Engineer: The target is YgiN, a quinol monooxygenase from Thermoactinomycetaceae.
Target sequence: MNTHFGMYVKFTSHKGKRDLLVKELLTAAKNLQSIEGCLLYIINSSSSDENTVWVTEVWESPEAHKASLLLEESKAAIERAKNLIISVESIELSTIGGKGL
Starting nanobody, numbered straight along the chain: QVQLQESGGGLVQAGGSLRLSCAASGRDFRTYAMAWFRQTPGKEREFVAAIRWSSGKALYADSVKGRLTISRGNAKNTVSLQMNVLKPDDTAVYYCAAVAERRGKKRLYWGQGTQVTVSS
The structures here are predicted, and binding changes are judged by a structure model's own score for the interface, not by any lab measurement.

Engineer: The first round pairs G104S with R107H, both in CDR3. G104 only grazes the target's S34, while R107 packs against the target's E36 and forms a salt bridge with it. What happens?

Analyst: Predicted binding is much weaker, so the starting sequence remains the working design. The model settles on no placement it trusts, which leaves no new contacts to compare. Histidine is mostly uncharged at neutral pH, so a lost charge pairing with E36 may contribute, but G104S comes along and the two can't be separated.

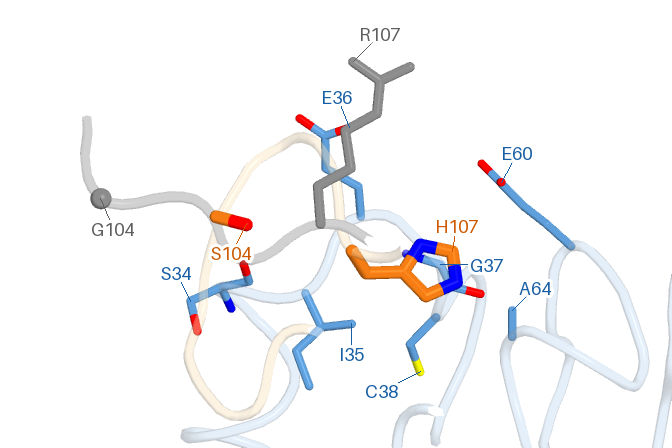
Close-up of G104S and R107H, laid onto the earlier design's pose, near the target's S34, E36 and E60, with old side chains gray, new ones orange and target residues blue. Each close-up shows one of several predicted models, with close polar atoms joined by dashes; the description keeps to bonds found in a majority of the models.

Engineer: Next, A33F in CDR1 with V99F in CDR3. A33 packs on the target's L70, and V99 on its A67 and L71.

Analyst: By the model, this variant is far more likely to bind, and it becomes the working design. F33 now covers the target's A67, L70 and L71, and F99 adds I35 to what V99 touched. Larger aromatic rings probably bury more of this greasy patch. The gain belongs to the pair, and it comes despite lost hydrogen bonds from S55 to E72 and from K106 to S34.

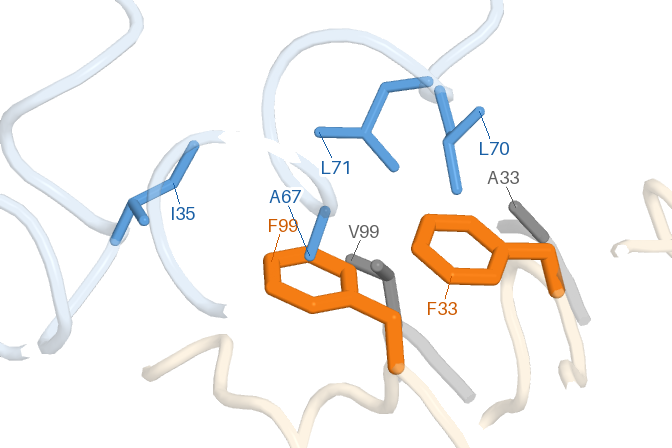
Close-up of A33F and V99F beside the target's I35, A67, L70 and L71.

Engineer: On that design, S55Y in CDR2 joins K105N and L108R in CDR3. S55 hydrogen-bonds to the target's E72, K105 packs on E36, and L108 packs on E63 and A67.

Analyst: Predicted affinity is much lower, and the working design is unchanged. Again there is no reliable pose. One possible factor is that N105 gives up a positive charge beside the acidic E36, but with three swaps at once the blame can't be assigned.

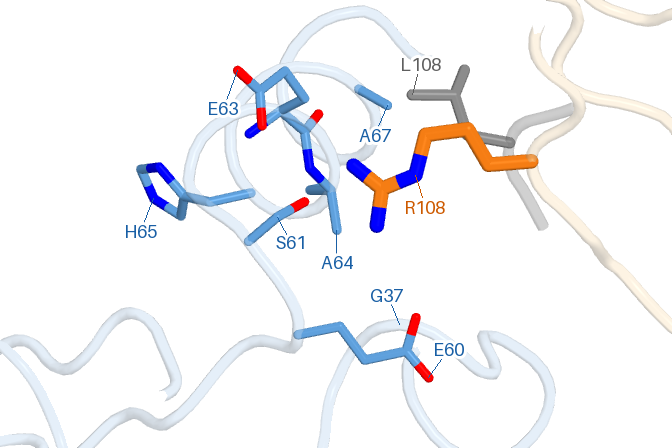
Close-up of L108R, laid onto the earlier design's pose, near the target's E63, A64 and A67.

Engineer: F33L with R107L, then. F33 lies over the target's A67, L70 and L71, and R107 still has its salt bridge with E36.

Analyst: Much inferior by the score, so the working design stays. The predicted placement is too uncertain to read contacts from. Leucine at 107 cannot pair with E36's charge, which likely hurts; leucine at 33 is still greasy but no longer aromatic, and its share is unknown.

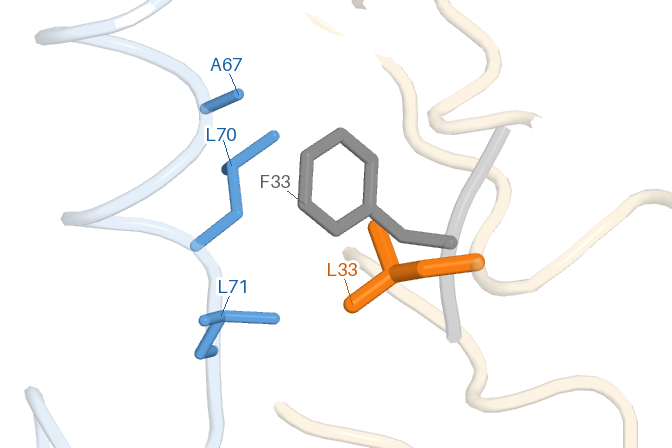
Close-up of F33L beside the target's A67, L70 and L71.

Engineer: Three swaps now: R52G and K57M in CDR2, with R107I. R52 hydrogen-bonds to the backbone of the target's L70 and forms a salt bridge with E72, though it also sits near the positive K75, as does K57.

Analyst: Predicted binding is much weaker, and nothing carries forward. The model cannot place this variant with confidence. Glycine has no side chain to replace R52's bonds, and isoleucine has no charge for E36, so two anchors probably go together. K57M removes a like-charge contact, but any benefit is hidden.

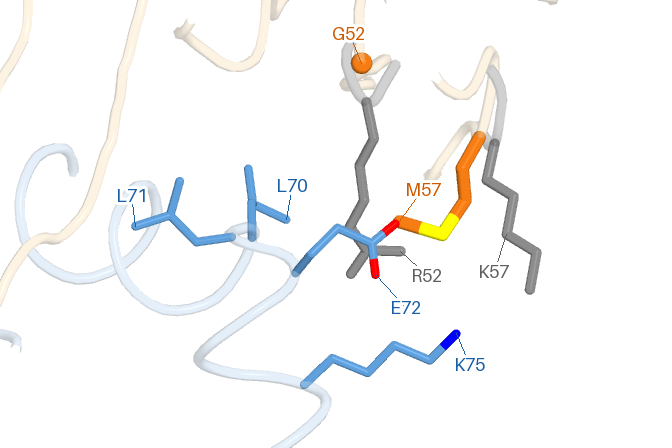
Close-up of R52G and K57M, laid onto the earlier design's pose, near the target's L70, E72 and K75.

Engineer: What about R52E with L59G, both in CDR2? L59 makes only slight contact with the target's L70.

Analyst: This one is less likely to bind, by the model, so the working design holds. The drop is plain rather than large. E52 still packs on the target's E72 but loses the salt bridge and the bond to L70's backbone. Two acids side by side likely repel. G59 touches nothing, and S55 also loses its hydrogen bond to E72.

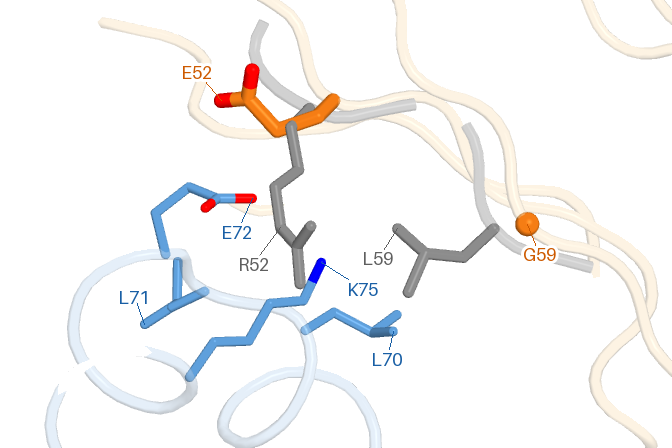
Close-up of R52E and L59G near the target's L70, L71, E72 and K75.

Engineer: Back to CDR3 for G104L with K105T. G104 still just brushes S34, and K105 packs on E36.

Analyst: Predicted affinity is far lower, and the working design stays put. Yet the new residues find plenty to touch: L104 packs on the target's I35, G37, W59 and A64, while T105 packs on E63 and A64 and hydrogen-bonds to S61. What goes is K105's contact with E36 and R45's packing on E63. Leucine is much bulkier than glycine, so it may displace the loop from a better fit.

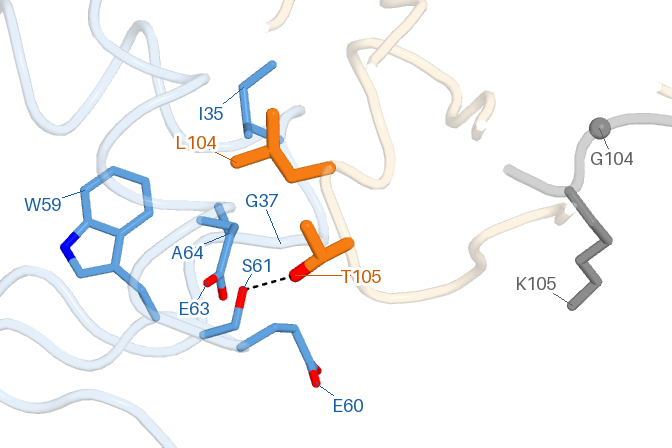
Close-up of G104L and K105T, with the old binder laid onto the new pose, near the target's I35, W59, S61 and A64.

Engineer: F99Y with K105T. F99 packs on the target's I35, A67 and L71.

Analyst: Far inferior by the score; the working design is kept. No dependable pose emerges. Threonine lacks lysine's positive charge next to E36, a possible cause, but this pair alone can't say whether tyrosine suits position 99.

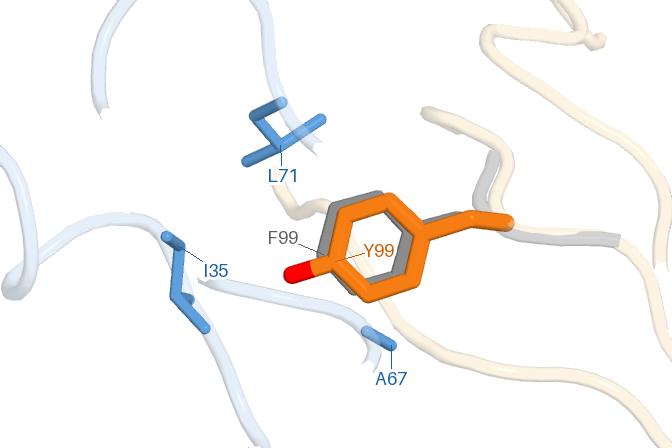
Close-up of F99Y beside the target's I35, A67 and L71.

Engineer: F33I with K106P. K106 pairs backbone to backbone with the target's S34 and E36, packs on I35, and forms a salt bridge with E73.

Analyst: Predicted binding is much weaker, so no change is adopted. The pose can't be trusted. Proline has no backbone NH to offer and no charge for E73, so K106P is a likely contributor; F33I also removes an aromatic ring, and its effect isn't isolated.

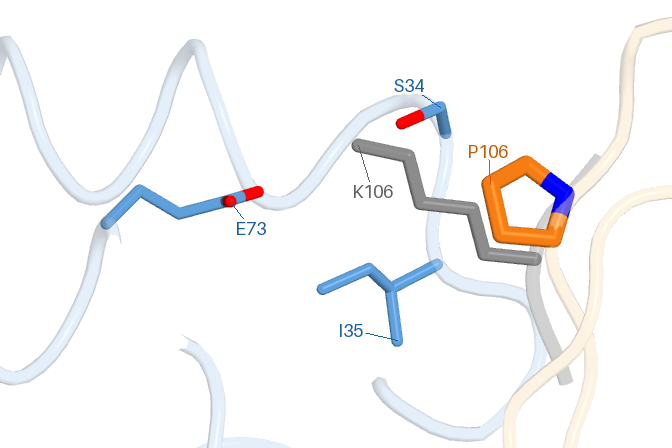
Close-up of K106P, laid onto the earlier design's pose, near the target's S34, I35 and E73.

Engineer: G104Q with L108I. L108 packs on the target's E63 and A67.

Analyst: The variant is much less likely to bind, by the model, and the working design remains. Q104 grazes S34 just as glycine does. I108 only lightly touches E63, A64 and A67, and S55 loses its hydrogen bond to E72. These shifts look too small to explain so large a fall.

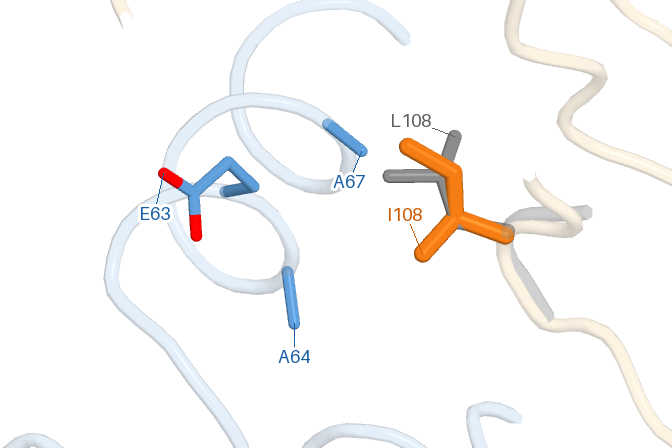
Close-up of L108I near the target's E63, A64 and A67.

Engineer: F33Y with R52Y: two tyrosines, one in CDR1 and one in CDR2.

Analyst: Predicted affinity is about the same, so the working design is not replaced. Y33 keeps the packing on the target's A67, L70 and L71 and adds a hydrogen bond to A67's backbone. Y52 gives up the salt bridge with E72 but keeps the bond to L70's backbone and packs on L70, E72 and K75. Meanwhile F37 and L108 lose contact with E63, so gains and losses may roughly cancel.

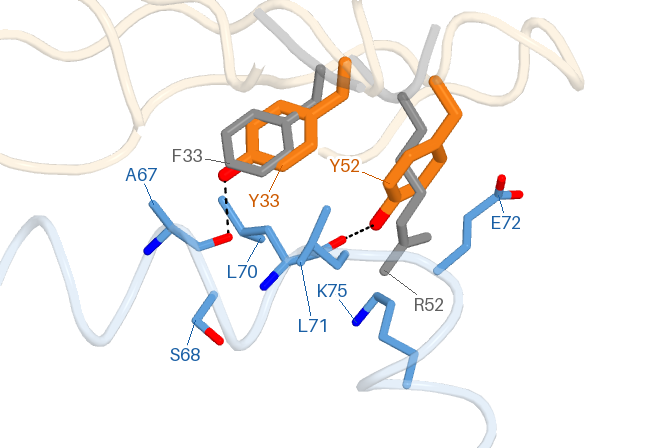
Close-up of F33Y and R52Y near the target's A67, L70, E72 and K75.

Engineer: R52Y again, this time with T31I in CDR1. T31 has no steady contact with the target.

Analyst: Superior by the score, and this is the new working design. Y52 keeps its bond to L70's backbone and its packing on E72, and now hydrogen-bonds to K75. Replacing arginine's positive charge near K75 with a polar ring may help. I31 touches nothing steadily either, so the contacts don't show what it adds.

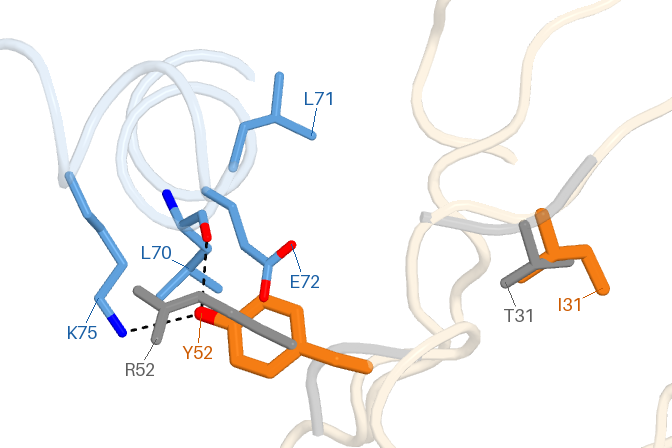
Close-up of T31I and R52Y near the target's L70, L71, E72 and K75.

Engineer: From there, L59Y, G104Q and R107K together. R107 now pairs with both E36 and E60 on the target.

Analyst: Predicted binding is much weaker, and the working design stands. Y59 gains packing on the target's K75, but Y52 loses its hydrogen bond there. K107 keeps the positive charge yet only skims E36, so charge alone may not replace what arginine does. Q104 still merely grazes S34, and the three effects remain tangled.

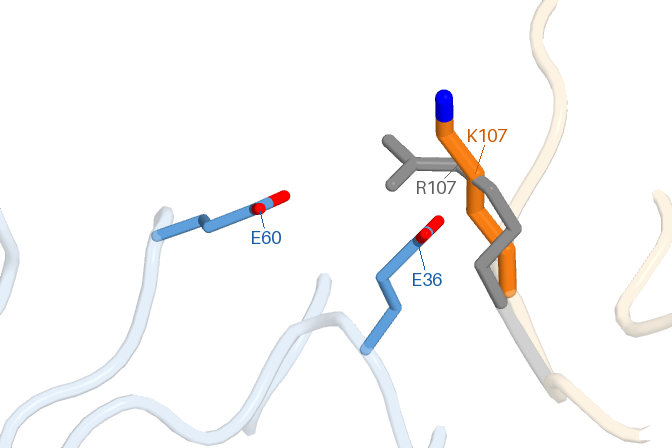
Close-up of R107K near the target's E36 and E60.

Engineer: S55D, F99Y and K105R. S55 now has only slight contact with E72, and K105 packs on S34 and E36.

Analyst: Predicted affinity is higher, and all three swaps carry forward. R105 forms a salt bridge with the target's E36, a likely help. Y99 keeps F99's contacts and adds S68. D55 sits uncomfortably near the like-charged E72, though neighboring S54 gains a hydrogen bond to that residue. The improvement belongs to the set.

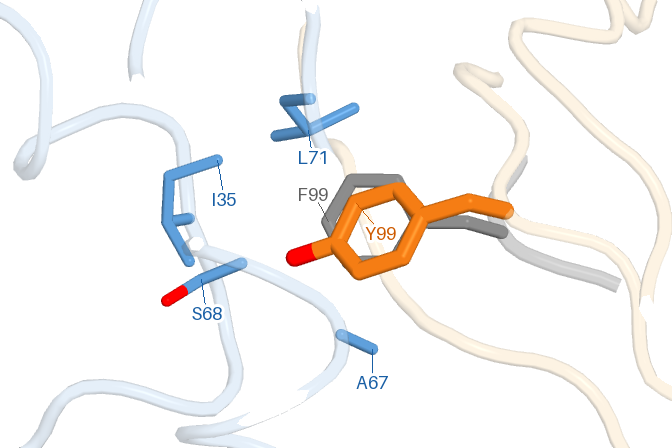
Close-up of F99Y beside the target's I35, A67, S68 and L71.

Engineer: In CDR1, Y32I with F33D. Y32 packs on the target's L71.

Analyst: Far less likely to bind, by the model, so neither is kept. No pose is convincing enough to read. A charged aspartate facing the greasy A67, L70 and L71 is probably costly, but Y32I removes an aromatic ring too.

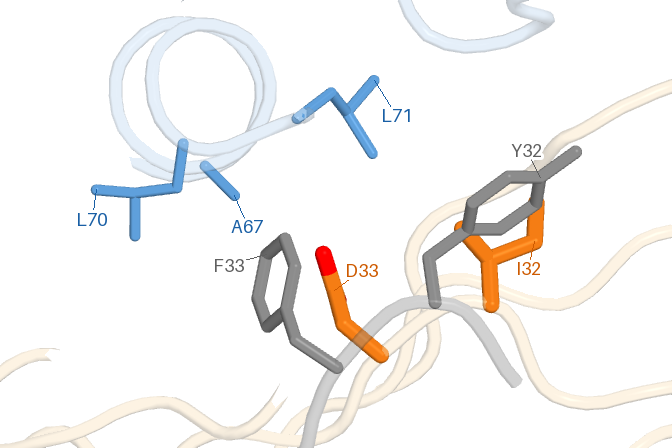
Close-up of Y32I and F33D near the target's A67, L70 and L71.

Engineer: G104S returns, now with K106N.

Analyst: Predicted binding is much weaker, and the working design is unchanged. N106 retains the backbone pairing with S34 and E36 and gains a hydrogen bond to S34, while R105 gains one to Q33's backbone. The salt bridge with E73 is gone, because asparagine is neutral. That may matter, though it hardly seems enough for the whole drop.

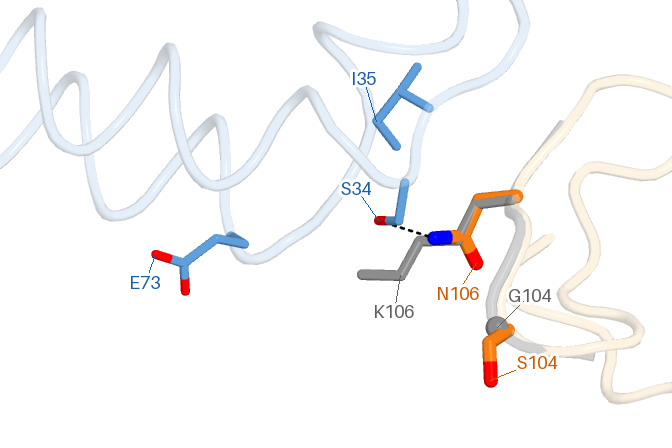
Close-up of G104S and K106N near the target's S34, I35 and E73.

Engineer: And Y99F with R107Y?

Analyst: Inferior by the score, plainly but not hugely, so the working design is retained. F99 loses the target's I35 and S68. Y107 packs on E36 and E60 and hydrogen-bonds to E60, but a neutral ring can't replace the salt bridge with E36, which probably counts against it.

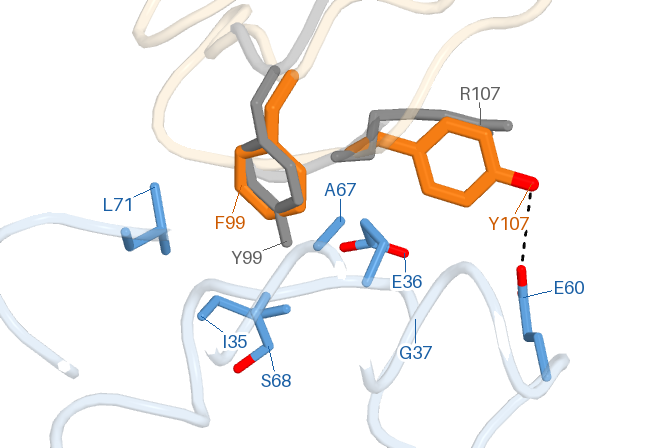
Close-up of Y99F and R107Y near the target's I35, E36, E60 and S68.

Engineer: Which design stands at the end?

Analyst: The one from the S55D, F99Y and K105R round, which also carries T31I, A33F and R52Y. The model rates it far more likely to bind than the start.
Final design: QVQLQESGGGLVQAGGSLRLSCAASGRDFRIYFMAWFRQTPGKEREFVAAIYWSDGKALYADSVKGRLTISRGNAKNTVSLQMNVLKPDDTAVYYCAAYAERRGRKRLYWGQGTQVTVSS

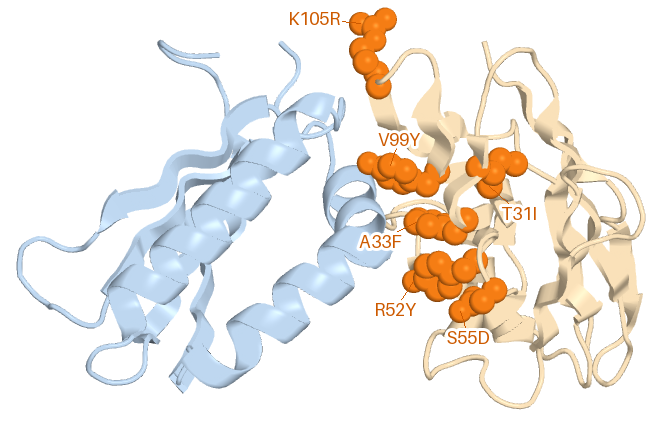
The whole final complex, with the target pale blue, the binder pale orange and the changed side chains as orange spheres.

Engineer: So what does this target want from a binder?

Analyst: The predictions favor aromatic side chains over the greasy patch formed by the target's I35, A67, L70 and L71. Position 33 does best as phenylalanine, with tyrosine about level in company; leucine, isoleucine and aspartate all sit in weaker variants. Position 99 suits phenylalanine or tyrosine, depending on its partners, and Y32 is worth keeping.

Around that patch, the target is acidic. R105 and R107 face E36, and K106 faces E73. At 107, every replacement appears in a weaker variant, even lysine, so arginine is the safe choice. At 105, arginine arrives with a gain, while asparagine and threonine come with losses. K106 also pairs through its backbone, so proline is a poor bet.

Position 52 favors tyrosine, which can reach L70's backbone and K75; glycine and glutamate fare worse. D55 is accepted in company, but its closeness to E72 makes it a doubtful lesson. Finally, leave G104 and L108 alone: every variant that changes either one scores much lower, though always alongside other swaps, so the warning is strong but not proven.